User: Which surface of this Lentisphaerota bacterium acylphosphatase does the nanobody cover?

Target: MSPKNNVRREVYFSGQVQGVGFRYTVMRLAANREVTGFVRNLPDGRVQMIAEGASGEIDRLLDGIRDAMGGYVQDEETTEASATGEFLTFGVR

Starting nanobody: DVQLQESGGGLVQAGGSLRLSCAASGSVLSFKHMGWWRQAPGKEREFVARIWRSGSITLADSVKGRFTISIDSAENTLALQMNRLKPEDTAVYYCFAVGSGVYWGQGTQVTVSS

Predicted starting complex, target first:
């Protein structure tokens, strides 16, 4: 196995994303991936996800979220940075 | 019940090297990932390195190019090779493993003298 660079993605989901099981769906999907971080509801009605891992693992997590919950999502905004390593698990806040 | 035990700490002069090991009571291959955090006196714990079962690695910016993390499945250990050590690397180094829960070792002291 070869080492791969890990990244940090901050993803903001807009739409009917709160109160529909979105965060727990994200956590369930993330549990099957090599990602750490968290997902939380924001006061403005968006859902924020912070994910750290290899870019391909985060891409597959996002694909899973779109497949499971895409009907609730109107928009995704993403920024990318270097992974910090600060998270041991992936959780819901 | 998972137990982790660090070894390999000690006193070293700046520019020197140390190799830390973390032995696990269960198979190291059973965890999702393992790694190292450290804590210097008066400071919060700081992430150092993580390796996933796939071999994917994260290193803190402060140690990139100097530290290497690896799993030795034959010895059933996690290793941290620390090269070109600096006084600011002085800390207690803690092994962690994540699987069914989050597990920590008791720590090993690394002291880098100028």
């Amino acid at each position: 196995m070869s080492p791969k660079n890990n990244v940090r993605r901050e993803v903001y989901f807009s739409g009917q994303v709160q109160g529909v099981g979105f965060r727990y769906t994200v956590m369930r999907l993330a549990a099957n991936r090599e990602v750490t971080g968290f997902v939380r509801n924001l006061p403005d009605g968006r859902v924020q996800m912070i994910a750290e891992g290899a870019s391909g693992e985060i891409d597959r997590l996002l694909d899973g979220i779109r497949d499971a919950m895409g009907g609730y999502v109107q928009d995704e905004e993403t920024t990318e940075a270097s992974a910090t390593g600060e998270f041991l698990t992936f959780g819901v806040r | 019940d998972v137990q982790l035990q660090e070894s390999g700490g000690g006193l070293v002069q700046a520019g020197g090297s140390l190799r830390l090991s973390c032995a696990a009571s269960g198979s190291v291959l059973s965890f999702k990932h393992m790694g190292w955090w450290r804590q210097a006196p008066g400071k919060e714990r700081e992430f150092v390195a993580r390796i996933w079962r796939s071999g994917s690695i994260t290193l803190a910016d402060s140690v990139k190019g100097r530290f290497t993390i690896s799993i030795d499945s034959a010895e059933n250990t996690l290793a941290l090779q620390m090269n070109r050590l600096k006084p600011e690397d002085t800390a207690v180094y803690y092994c962690f493993a994540v699987g069914s829960g989050v597990y920590w070792g008791q720590g090993t002291q690394v002291t880098v003298s100028s």

Model: Mostly loops: the target's Asn6, Glu34 to Thr36, and Gly85 to Leu88. The nanobody's CDR2 meets the first two, while CDR1, CDR3 and framework residues gather around Leu88. Numbering is sequential along each chain, not an antibody scheme. All structures and binding effects here are computed, not measured.

User: Take each mutant against the incumbent, the best design so far. True or false: tryptophan 52 to histidine with serine 54 to isoleucine strengthens binding.

Model: False; predicted binding is much weaker. In CDR2, Trp52 lies against the target's Glu34, Val35 and Thr36, and Ser54 hydrogen-bonds to Glu34. The mutant has no reliable placement, and either replacement could be responsible.

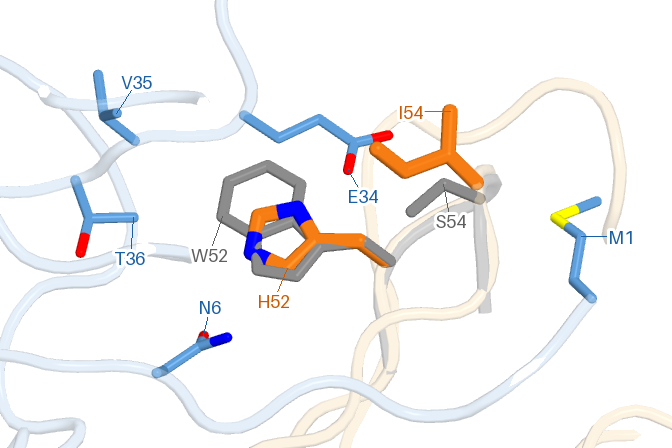
Tryptophan 52 to histidine and serine 54 to isoleucine, overlaid on the earlier pose near target Glu34 to Thr36, with old side chains gray, new ones orange and the target blue. These views use one predicted model apiece and draw its polar contacts as dashes; some don't hold up in repeat predictions, and the text doesn't count them.

User: Does arginine 50 to glutamine with valine 102 to isoleucine enhance affinity?

Model: Yes, predicted affinity rises, making this the incumbent. CDR2 position 50 loses its hydrogen bond to the target's Phe87 backbone and only grazes Asn6. In CDR3, the larger Ile102 rests against target Leu88 and Thr89, which valine merely brushes. That packing may explain the gain, though neither replacement is isolated.

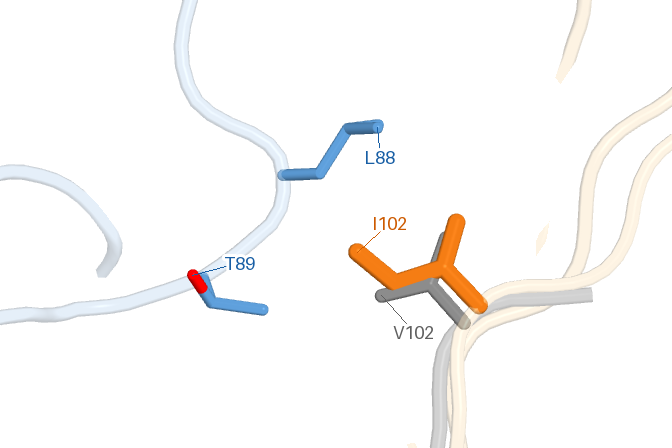
Valine 102 to isoleucine beside target Leu88 and Thr89.

User: Is threonine 58 to leucine a stronger binder or a weaker one?

Model: Stronger, as modelled, and it carries forward. This CDR2 position gives up a hydrogen bond to the target's Asn6 but still lies against it and now reaches Ala83. The binder's Lys32 also gains a hydrogen bond to the target's Arg33 backbone. Leucine's nonpolar shape seems to suit this spot.

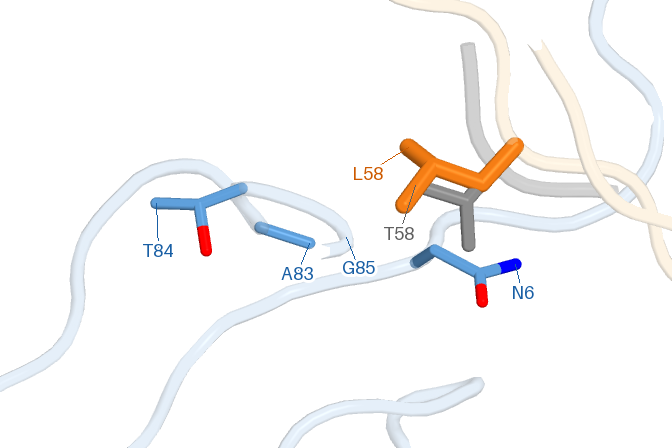
Threonine 58 to leucine near target Asn6 and Ala83.

User: Does tryptophan 52 to histidine with phenylalanine 96 to leucine improve recognition?

Model: No, predicted recognition worsens sharply, leaving the pose uncertain. Both side chains shrink: one covers target Glu34 to Thr36, the other, in CDR3, touches Leu88. Both mutants with His52 fare badly, which suggests, without proving, that tryptophan's broad ring matters.

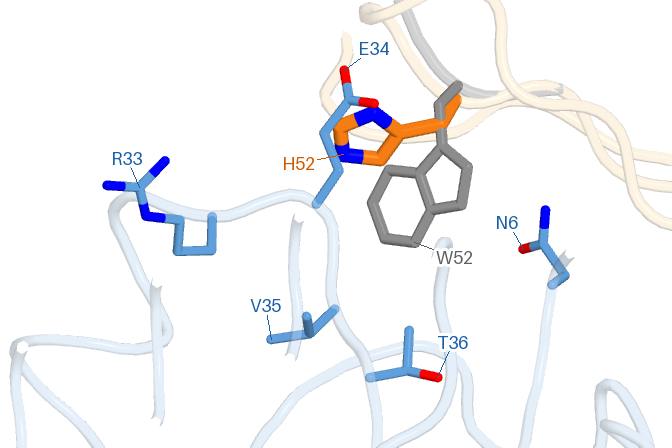
Tryptophan 52 to histidine, overlaid on the earlier pose by target Glu34 to Thr36.

User: True or false: lysine 32 to arginine with leucine 58 to isoleucine strengthens binding.

Model: False; computed binding weakens. In CDR1, Arg32 keeps lysine's hydrogen bonds to the target backbone at Ala31 and Arg33. Ile58 holds target Asn6 but loses Ala83, a possible cause.

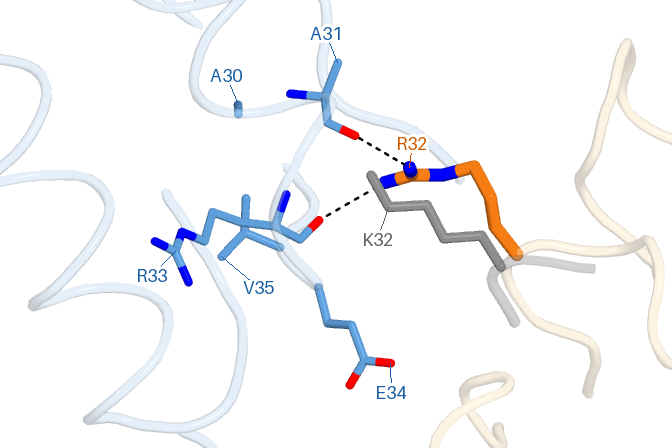
Lysine 32 to arginine near target Ala31 and Arg33.

User: Does serine 54 to proline enhance affinity?

Model: No, expected affinity drops steeply, and no dependable pose emerges. Serine bonds to the target's Glu34 through both backbone and side chain. Proline lacks a hydroxyl and an amide hydrogen, so it probably disrupts that pairing.

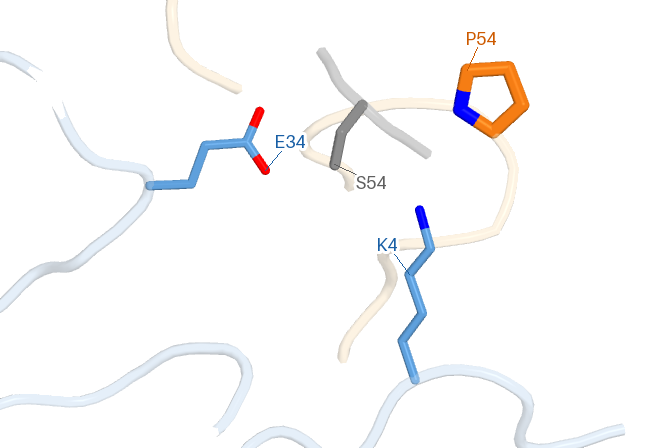
Serine 54 to proline, overlaid on the earlier pose near target Lys4 and Glu34.

User: Is serine 54 to tyrosine stronger or weaker?

Model: Weaker, by prediction. Tyrosine keeps the backbone hydrogen bond and leans against the target's Glu34, but the side-chain bond disappears. A short hydroxyl apparently serves this glutamate better than a bulky ring.

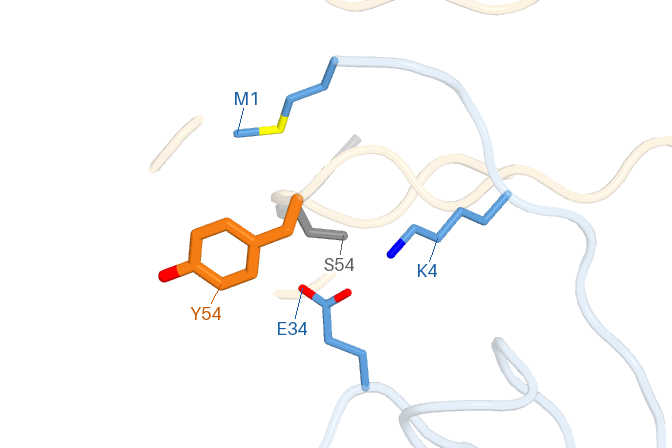
Serine 54 to tyrosine beside target Lys4 and Glu34.

User: Does glutamine 50 to leucine improve recognition?

Model: No, modelled recognition worsens. Glutamine has no persistent target contact, and leucine only skims the target's Asn6. The binder's His33 stops packing against target Leu88, so the cost may be indirect.

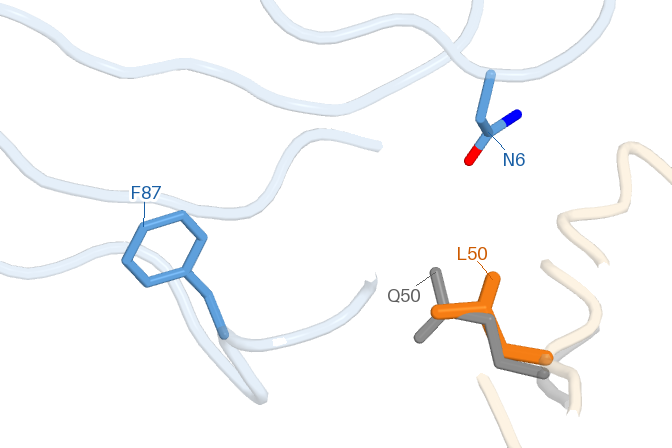
Glutamine 50 to leucine near target Asn6 and Phe87.

User: True or false: lysine 32 to arginine with tryptophan 52 to glutamate strengthens binding.

Model: False; predicted binding is far weaker, with no trustworthy arrangement. Glutamate would remove the ring and put negative charge near the target's Glu34. Arg32 keeps its bonds in the earlier mutant, so Glu52 is the likelier cause.

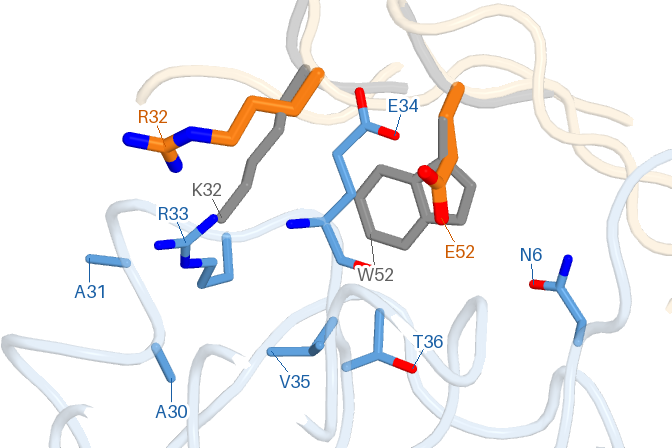
Lysine 32 to arginine and tryptophan 52 to glutamate, overlaid on the earlier pose along target Ala30 to Thr36.

User: Does leucine 58 to serine with valine 98 to isoleucine enhance affinity?

Model: No, computed affinity is greatly diminished. Ser58 hydrogen-bonds to target Asn6 but loses leucine's packing, and CDR3 position 98 shifts from target Leu88 to Thr89. The binder's Trp37 gains contact with Leu88, but its His33 loses packing there and its Ser56 loses a bond to Asn6. The two replacements' effects cannot be separated.

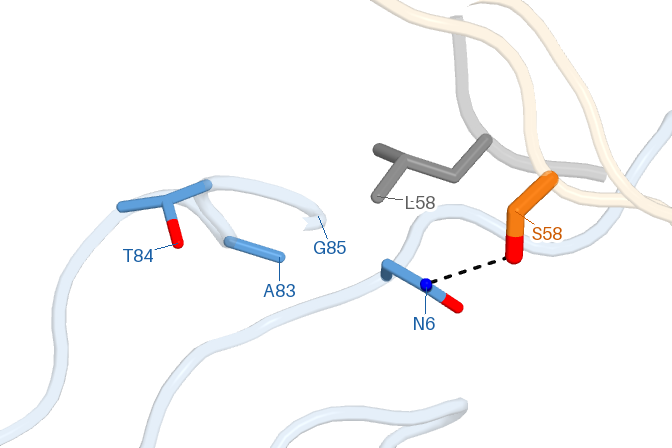
Leucine 58 to serine near target Asn6 and Ala83.

User: Is serine 54 to aspartate with leucine 58 to phenylalanine stronger or weaker?

Model: Much weaker in the predictions, with its placement unresolved. Aspartate may repel the target's Glu34, serine's bonding partner, and phenylalanine may be too bulky for leucine's place against Asn6 and Ala83.

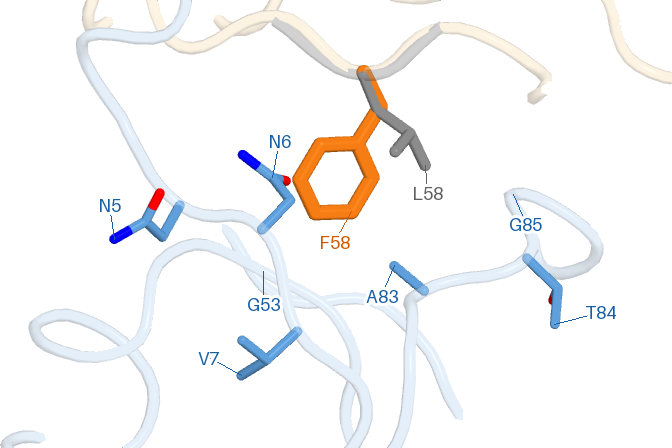
Leucine 58 to phenylalanine, overlaid on the earlier pose near target Asn6 and Ala83.

User: Does lysine 32 to isoleucine with phenylalanine 96 to lysine improve recognition?

Model: No, predicted recognition is far poorer, and no convincing complex forms. Isoleucine cannot make lysine's side-chain bonds to the target backbone, while Lys96 would bring charge to the target's greasy Leu88. Either could hurt.

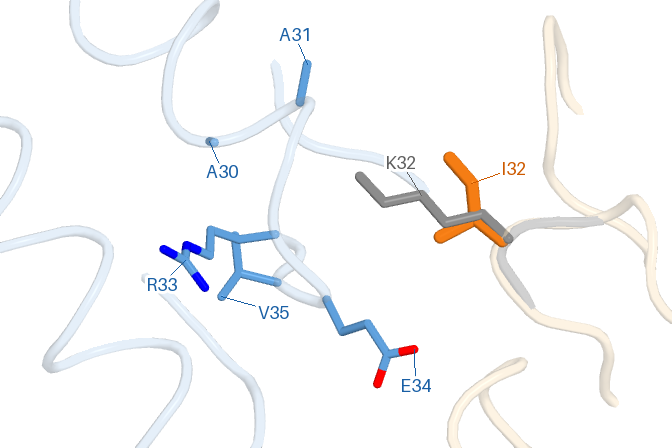
Lysine 32 to isoleucine, overlaid on the earlier pose near target Ala31 and Arg33.

User: True or false: leucine 29 to serine strengthens binding.

Model: False; modelled binding is essentially unchanged, so the incumbent stays. Neither side chain makes lasting target contact from this CDR1 position, which probably explains the indifference.

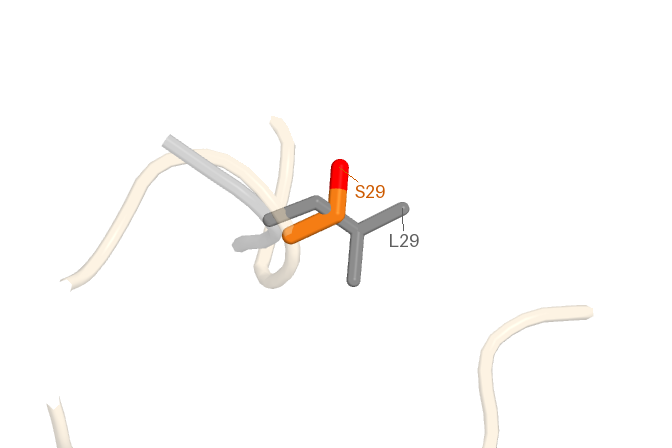
Leucine 29 to serine, with no target residue close enough to draw.

User: Does lysine 32 to asparagine with serine 56 to phenylalanine enhance affinity?

Model: No, expected affinity falls heavily, and the pose is doubtful. Asparagine may be too short to reach the target's Ala31 and Arg33 backbone, and phenylalanine removes the CDR2 hydroxyl that bonds to target Asn6. Neither effect is isolated.

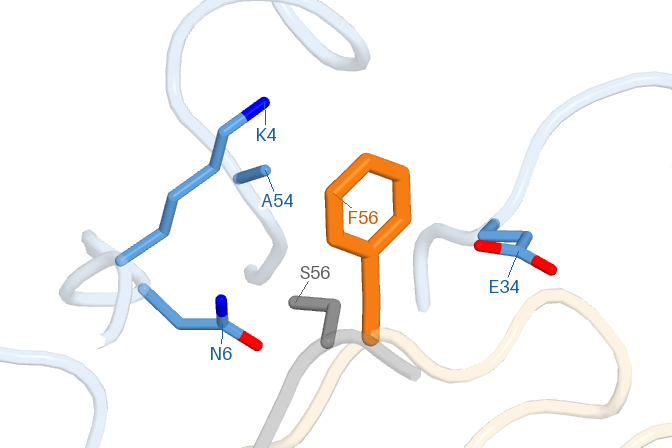
Serine 56 to phenylalanine near target Asn6 and Glu34.

User: Is leucine 58 to isoleucine alone stronger or weaker?

Model: Weaker, as computed. Isoleucine touches both target Asn6 and Ala83 this time, so the contacts don't explain it; branching nearer the backbone may fit less well. This replacement could account for the earlier decline alongside Arg32.

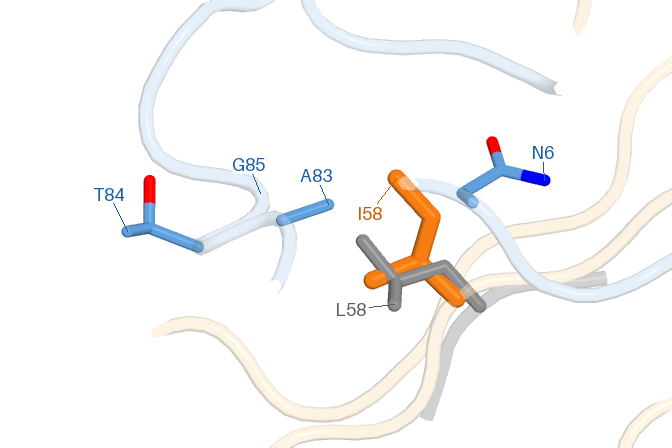
Leucine 58 to isoleucine near target Asn6 and Ala83.

User: Does glutamine 50 to arginine with phenylalanine 96 to valine improve recognition?

Model: Yes, predicted recognition improves, and this becomes the incumbent. Unlike glutamine, the restored Arg50 reaches the target's Gly85 and Phe87, hydrogen-bonding to their backbone and resting on Gly85. Val96 still touches target Leu88, and the binder's Trp37 joins it, perhaps using the freed space. Neither replacement can claim sole credit.

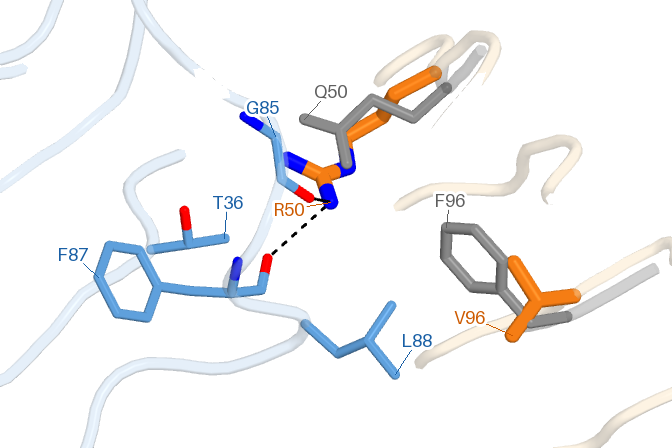
Glutamine 50 to arginine and phenylalanine 96 to valine near target Gly85, Phe87 and Leu88.

User: Which design is best overall?

Model: That last mutant, predicted to bind far better than the start, with a confidently modelled interface. It carries threonine 58 to leucine, phenylalanine 96 to valine and valine 102 to isoleucine.

Final nanobody: DVQLQESGGGLVQAGGSLRLSCAASGSVLSFKHMGWWRQAPGKEREFVARIWRSGSILLADSVKGRFTISIDSAENTLALQMNRLKPEDTAVYYCVAVGSGIYWGQGTQVTVSS

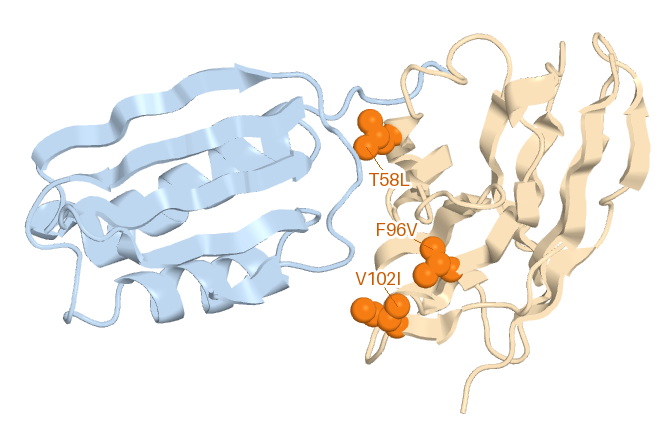
The whole final complex, with the target pale blue, the binder pale orange and the side chains that differ from the start as orange spheres.

User: What does this target want from a binder?

Model: The predictions favor a largely nonpolar cradle for the target's Leu88, built from the binder's His33, Trp37, Val96, Val98, Ile102 and Trp104. In CDR2, they favor tryptophan's broad ring at 52 over target Glu34 to Thr36, small hydroxyls at 54 and 56 for target Glu34 and Asn6, and leucine at 58 against target Asn6 and Ala83. Long, positive side chains at binder positions 32 and 50 appear to suit the exposed target backbone.

They disfavor proline or tyrosine at binder position 54, leucine at 50 and isoleucine at 58. On the less certain evidence of paired replacements, they also argue against shrinking Trp52, placing acids near the target's Glu34, or bringing charge to its Leu88.